# A helical minibinder against a Bacillota Nudix hydrolase domain

The target is a Nudix hydrolase domain-containing protein from Bacillota.

Target sequence: MRVIRREEIYRGRVITVRRDLIELDGKERVWDVVAHPGAVVVLPVDGDDVLLVRQYRYAAGEALLELVAGACEPGEDPAETAQRELQEEAGFRAGRLTKLAEFYSAPGFCTEKLHLFAAEELTPSRLPMDEDERIELVRLPLDEVVRMAVAGELRDAKTLAGVLLYARLRGR

Starting binder sequence: GRIEEAKKRVREAFQRLLDEGYELFLEFAKKVDKDDPEQYAEYEREKRALRRLHRFLFREERRLLRRLDQ

Structure prediction before any mutation:
Amino acid sequence: MRVIRREEIYRGRVITVRRDLIELDGKERVWDVVAHPGAVVVLPVDGDDVLLVRQYRYAAGEALLELVAGACEPGEDPAETAQRELQEEAGFRAGRLTKLAEFYSAPGFCTEKLHLFAAEELTPSRLPMDEDERIELVRLPLDEVVRMAVAGELRDAKTLAGVLLYARLRGR
Amino acid sequence: GRIEEAKKRVREAFQRLLDEGYELFLEFAKKVDKDDPEQYAEYEREKRALRRLHRFLFREERRLLRRLDQ
């Protein structure tokens, strides 16, 4: 497989859409790719409780209950992003961050790779959020969040993956 | 033991620095008229500076905690 040409179709604030013309087995093919920076997903744990956020997701057209998440910025490694996003969205700093997994959100067309962390030993510590973000902090027992996942009440893929993986790792 | 107590003191010291930085930012932010483009640009610059400080402190904290484990 050889890339013949890459063409930027659209450049937005968060995503870039590109069109790659490639040669595969002597034939030309076109792939449309959404380029997205790497991101983190943070599962904040406080005893038997998990901290989640509720926020309106314009693309989905509804408010969703989610784990803390956000894009990496230039010059940040994923652990740095995880700590920053936790402080911005939940108002806590983790004394311990444990990398649990990496996975793609939508690899059929998007480059976004998510880095999942468990955040423990939480202490109040804040950073300012962007003005256009409206985020409500929600504290729930882990078992309740797992029940919600199984019942189809969580509708965000990275949140499902993070909650169920963490519960399984704890022997649930 | 002695190592775990030292780590706790390191975490507490960095927590104080982070808290102080945030409080200074809040005092600045209270005085900003975000509808004024020049003041909004300054607010954004100070927000980025606070993020850079937090990243630096987090890196230094991790470095010191690793050295205590050696």

The site spans a target helix carrying E80, Q83 and Q87, a strand carrying R93, and the stretch from P124 to E131. The 70-residue binder meets it with two helices and their connecting loop. Below, residues numbered above 70 belong to the target, and the rest to the binder.

All structures and outcomes here are computed, with no binding measured. Each mutant is built on the best design so far, called the reference, and compared with it.

## Beside the target's P128 and R93

Is L50->S, in helix 2, a predicted improvement or regression over the starting design?

Result: A regression. The binder's L50 rests against the target's L127 and P128, while the mutant has no reliable docked position. Serine is small and polar, so it probably leaves this nonpolar patch poorly covered.

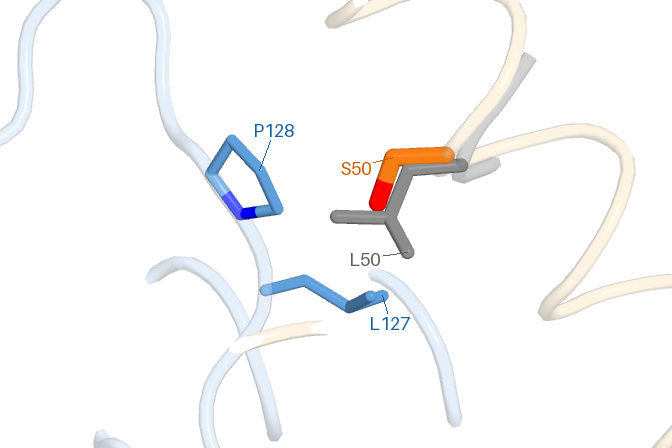
L50->S beside the target's L127 and P128, with the old side chain gray, the new one orange and target residues blue. Dashes in these pictures mark polar contacts in a single prediction; some don't hold up in repeat predictions, and the text doesn't count them.

In which direction does F25->L, in helix 1, shift predicted affinity?

Result: Sharply downward. The ring of F25 lies against the target's P128, and with leucine the binder cannot be placed with confidence. Aromatic faces stack well on proline, so being hydrophobic may not be enough here.

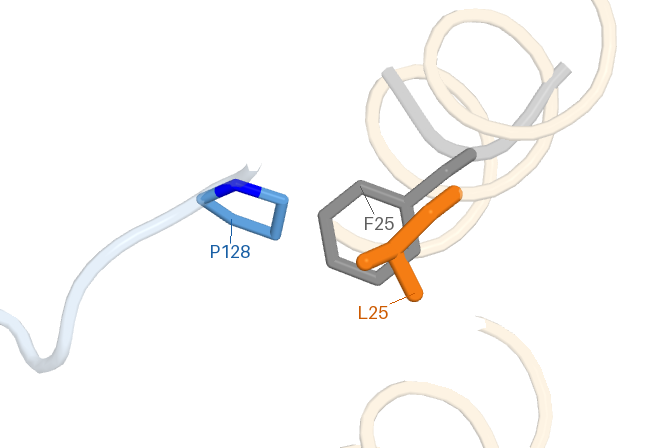
F25->L beside the target's P128.

Would you class E61->M, in helix 2, as enhancing, reducing or neutral for predicted affinity?

Result: Strongly affinity-reducing. E61 forms a salt bridge with the target's R93. Methionine has similar reach but no charge, and the mutant's placement is uncertain, which suggests that the charge pair helps anchor the binder.

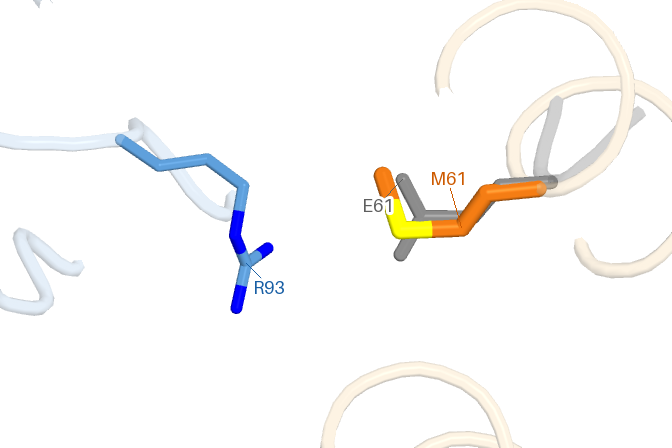
E61->M beside the target's R93.

Is it true that L18->R, in helix 1, leaves predicted binding unaffected?

Result: No, it drops. L18 leans on the target's R93, whereas the mutant yields no dependable complex. A likely cause is repulsion between the new arginine and R93.

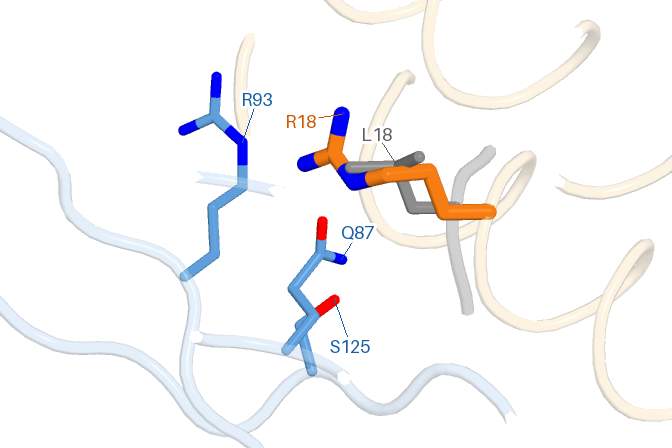
L18->R near the target's Q87, R93 and S125.

Is Y22->R, also in helix 1, bad news for predicted binding?

Result: Yes, it is bad news. Tyrosine covers the target's R126, L127 and P128, but arginine touches only R126, which shares its charge. Elsewhere, the binder's R55 gains a salt bridge to E76 and R51 stops packing against R84. The narrower coverage of the loop plausibly explains the decline.

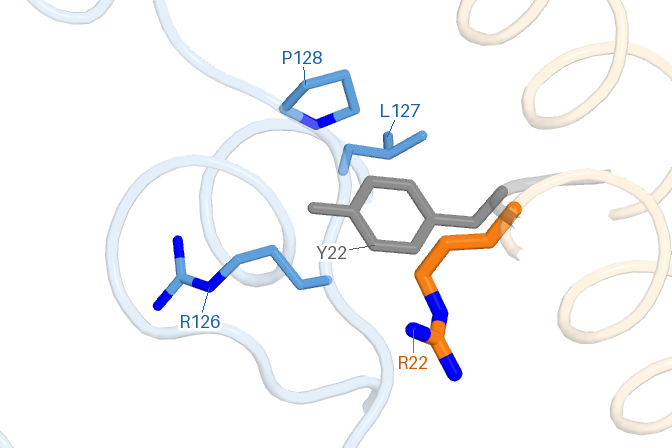
Y22->R beside the target's R126, L127 and P128.

## Around the rim and along helix 2

Does the model make E23->D, in helix 1, an improvement or a regression?

Result: An improvement, and this mutant becomes the reference. Neither glutamate nor the shorter aspartate keeps a steady contact with the target. The binder's R55 gains a salt bridge to E76 and Y22 loses touch with P128, but both also happen in the less favorable Y22->R mutant, so the contacts leave the gain unexplained.

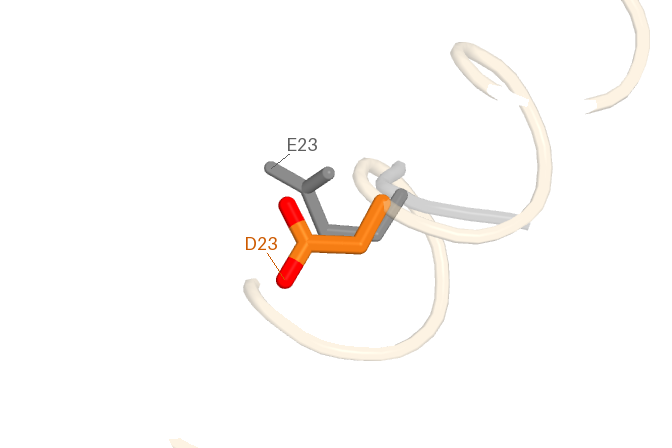
E23->D, with no target residue close enough to be drawn.

Which way does Y40->K, in helix 2, move expected affinity?

Result: Neither way; it is likely unchanged, and Y40 stays. Tyrosine only grazes the target's E131, while lysine forms a salt bridge with it. Charge pairs at an interface's edge often add little, perhaps because water already satisfies both partners.

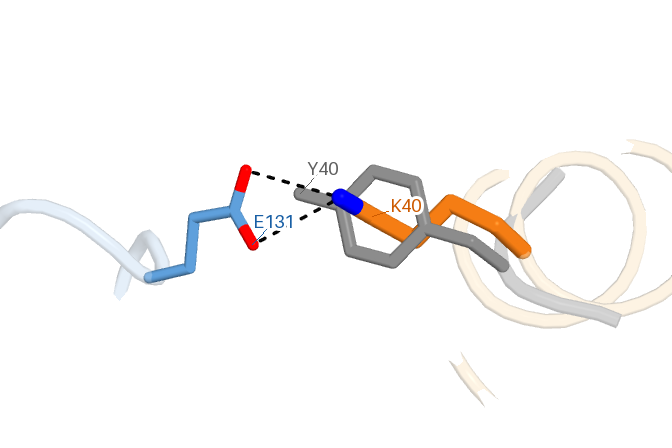
Y40->K beside the target's E131.

Is H54->L, in helix 2, predicted to enhance affinity, reduce it or be neutral?

Result: It reduces affinity greatly. H54 hydrogen-bonds to the target's Q87 and sits against L127, and the leucine mutant has no convincing bound arrangement. A branched side chain may fit this spot less well than a flat ring.

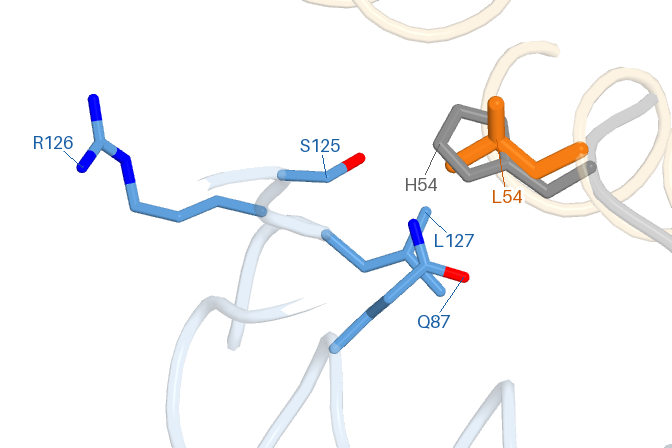
H54->L near the target's Q87, S125, R126 and L127.

Would F58->L, further along helix 2, leave modelled binding unaffected?

Result: Yes, essentially, and F58 is kept. Phenylalanine lies across the target's A79, E80 and Q83, while leucine touches R93 instead. The binder's Y22 regains P128, but Q15 loses a hydrogen bond to T123, R59 its packing on E80, and R62 its salt bridge to D77. This part of the interface appears to tolerate some rearrangement.

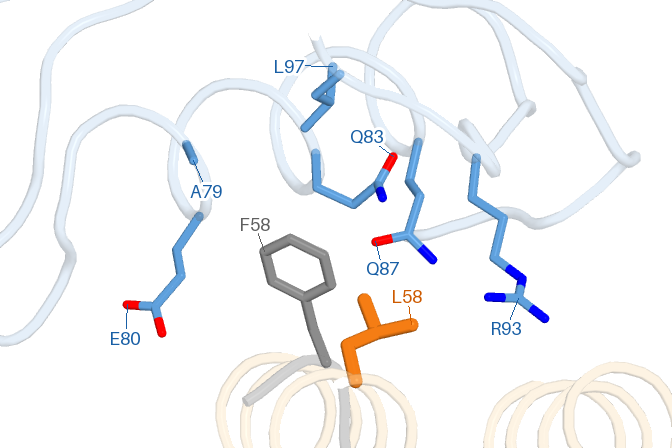
F58->L among the target's A79, E80, Q83, Q87, R93 and L97.

## The target's strands and neighboring acidic residues

Are R11->K, Q15->N and L18->E in helix 1, together with R51->K in helix 2, bad news for predicted binding?

Result: No, they are very good news, and all four enter the reference. The binder's R11 makes a backbone hydrogen bond with the target's R93, whereas K11 packs against G95, hydrogen-bonds to its backbone and pairs with E121. N15 keeps glutamine's hydrogen bonds to T123 and the P124 backbone, and rests against R93 instead of bonding to it. E18 retains leucine's packing on R93 while adding a salt bridge to it and hydrogen bonds to Q87 and S125.

In helix 2, K51 keeps the salt bridge to the target's E88, gives up the one to E73, touches L127 and avoids arginine's close approach to the positive R84. Elsewhere, Y22 regains P128, F58 reaches L97, and H54 loses its hydrogen bond to Q87. Better charge matching is a plausible reason for the gain, but no single substitution can be credited.

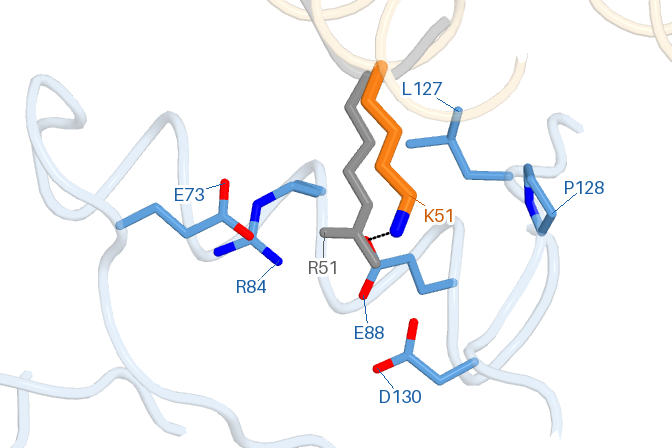
R51->K near the target's E73, R84, E88, L127, P128 and D130.

For predicted binding, is K47->L, in helix 2, an improvement or a regression?

Result: A regression. Both side chains touch the target's P128, but only lysine also forms a salt bridge with D130. The binder's N15 loses its bond to the P124 backbone too, and E18 its packing on R93. Lysine seems to serve twice here, with its hydrocarbon stem and its charged tip.

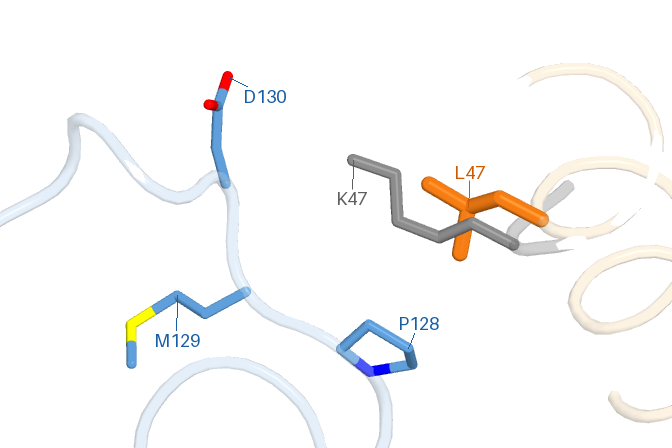
K47->L beside the target's P128, M129 and D130.

Where does predicted affinity go when N15->D, Y40->L, F58->M and R59->L are combined?

Result: Steeply downward. In the reference, N15 contacts the target's R93, T123 and P124, Y40 touches E131, and F58 covers A79, E80, Q83 and L97. R59 pairs with E80 and hydrogen-bonds to the G75 backbone, neither of which a leucine side chain can do. The mutant cannot be docked reliably, and the four effects cannot be separated.

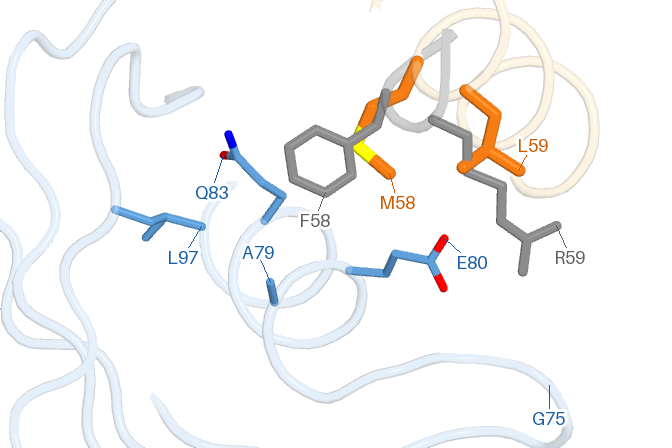
F58->M and R59->L near the target's G75, A79, E80, Q83 and L97.

How would you class the computed effect of E61->G: enhancing, reducing or neutral?

Result: Strongly affinity-reducing. Glycine forfeits the salt bridge to the target's R93 and makes no lasting contact. The binder's N15 gains a hydrogen bond to R93 and D19 a salt bridge, but N15 lets go of T123 and K11 of G95. As with methionine, the missing charge is the likely problem, and glycine may also loosen the helix.

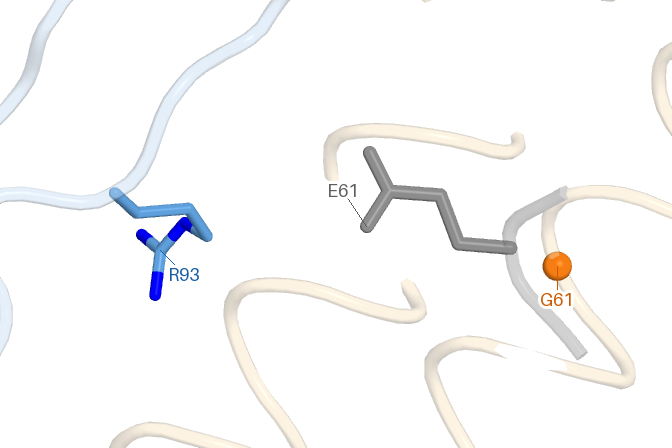
E61->G beside the target's R93.

## Between the target's Q87, R93 and the loop

Is it true that H54->F makes no difference to predicted binding?

Result: No, it rises, and this mutant becomes the reference. By now histidine only rests against the target's L127, whereas phenylalanine packs against both L127 and Q87. The gain comes although Y22 loses P128 and F58 loses L97. Taken with the leucine mutant, this suggests that position 54 favors a flat ring and needs no hydrogen bond.

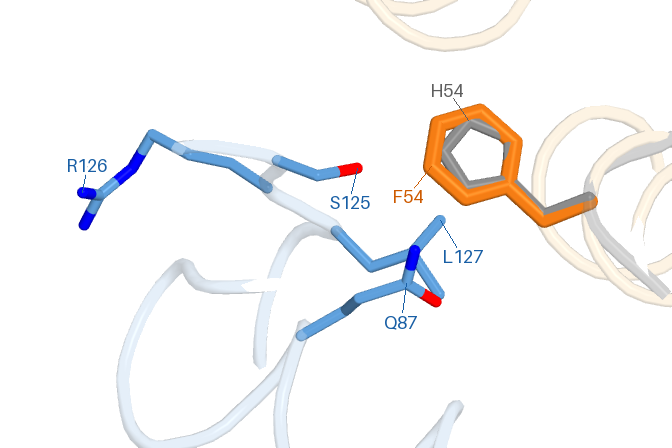
H54->F near the target's Q87, S125, R126 and L127.

Does the combination of N15->D, Y22->I, K34->L and Y40->F spell bad news for modelled binding?

Result: Yes, very bad news. D15 stays against the target's R93 and gains a salt bridge to it, but lacks asparagine's hydrogen bonds to T123 and P124. I22 merely brushes S125 and R126, where tyrosine covers R126 and L127. In the binder's loop, L34 loses lysine's salt bridge to E131, a residue that F40, like tyrosine, hardly reaches. K11 also stops packing against G95. The losses probably outweigh the new charge pair, though no one substitution is isolated.

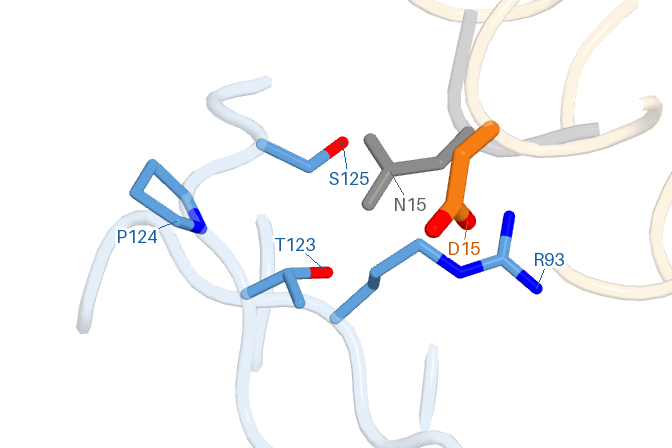
N15->D near the target's R93, T123, P124 and S125.

Is E61->L expected to improve on the reference or fall behind it?

Result: It falls far behind. Leucine loses the salt bridge to the target's R93 and finds no steady partner. The binder's N15 trades its hydrogen bonds to T123 and P124 for one to R93, and K11 no longer packs against G95. Leucine suits helices well, so the lost charge is a better explanation than helix stability.

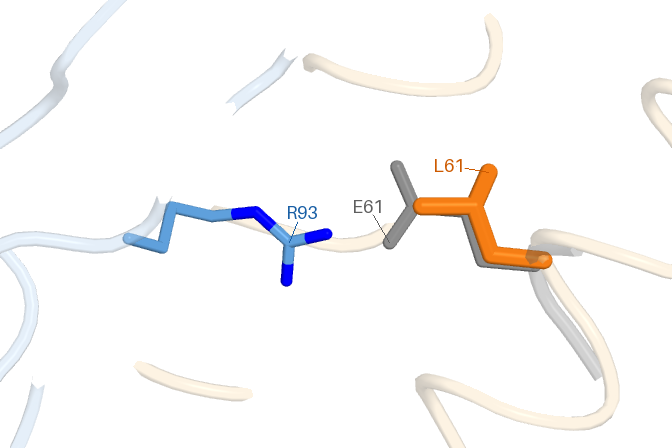
E61->L beside the target's R93.

In which direction do E18->N, Y22->K, F25->L and F54->H together shift predicted affinity?

Result: Far downward. The mutant has no trustworthy placement on the target. It removes the charge with which E18 pairs with R93, and replaces the rings that lie on R126 and L127 (Y22), P128 (F25), and Q87 and L127 (F54). F25->L alone is damaging in the starting design, but each substitution's share here is unknown.

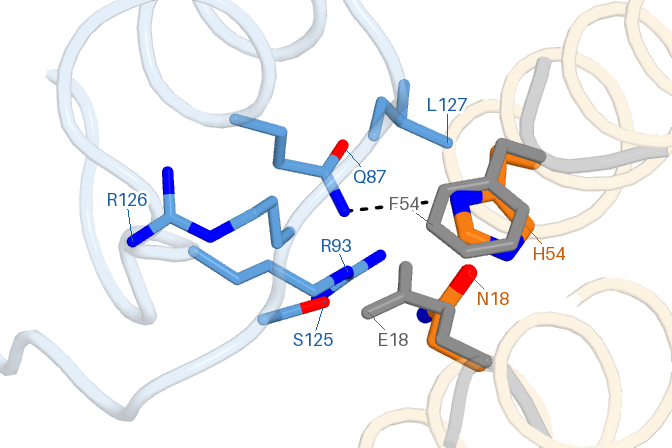
E18->N and F54->H near the target's Q87, R93, S125, R126 and L127.

Is E44->R, in helix 2, enhancing, reducing or neutral for predicted affinity?

Result: Neutral, and E44 stays. Neither side chain holds a steady contact with the target, which probably explains why reversing the charge matters so little. The binder's Y22 regains P128 without evident benefit.

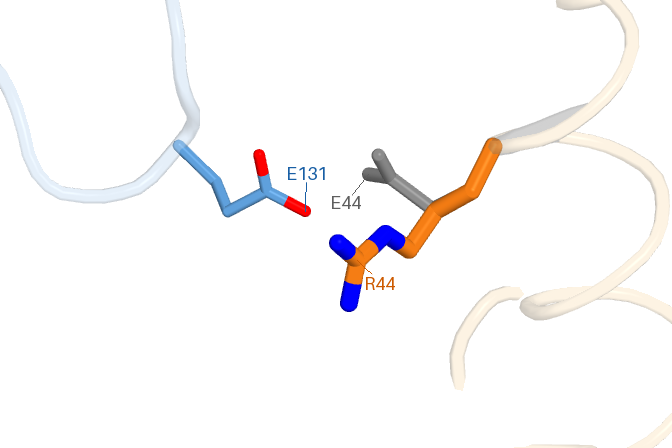
E44->R near the target's E131.

## What this target wants from a binder

The best design carries R11->K, Q15->N, L18->E, E23->D, R51->K and H54->F. It is predicted to bind far better than the starting design, with a confidently modelled interface.

Final binder sequence: GRIEEAKKRVKEAFNRLEDEGYDLFLEFAKKVDKDDPEQYAEYEREKRALKRLFRFLFREERRLLRRLDQ

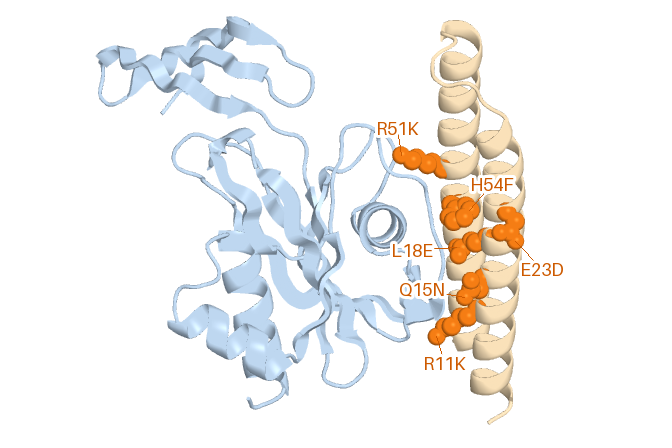
The whole final complex, with the target pale blue, the binder pale orange and the side chains that differ from the start as orange spheres.

The predictions favor a mostly aromatic cover for the target's R126, L127 and P128, supplied by the binder's Y22, F25, L50 and F54. Leucine does not replace the ring at 25 or 54, and neither serine at 50 nor arginine at 22 is well tolerated. Position 58 is more forgiving, accepting phenylalanine or leucine.

Around the target's R93, they favor negative charge. E61 has the clearest support, since methionine, glycine and leucine all fare much worse. K11, N15 and E18 add a polar network along the target's strands, though their benefit is seen only as a group with K51. Arginine at 18 is best avoided.

Facing the target's acidic residues, the favored design places positive side chains: K47 at D130, K34 at E131, K51 at E88, and R55, R59 and R62 along E76, D77 and E80. Of these, only K47 is changed on its own, and leucine serves less well there. Extra positive charge at 40 or 44 brings no predicted gain, so the predictions favor keeping the central rings and established charge pairs over adding charge at the rim.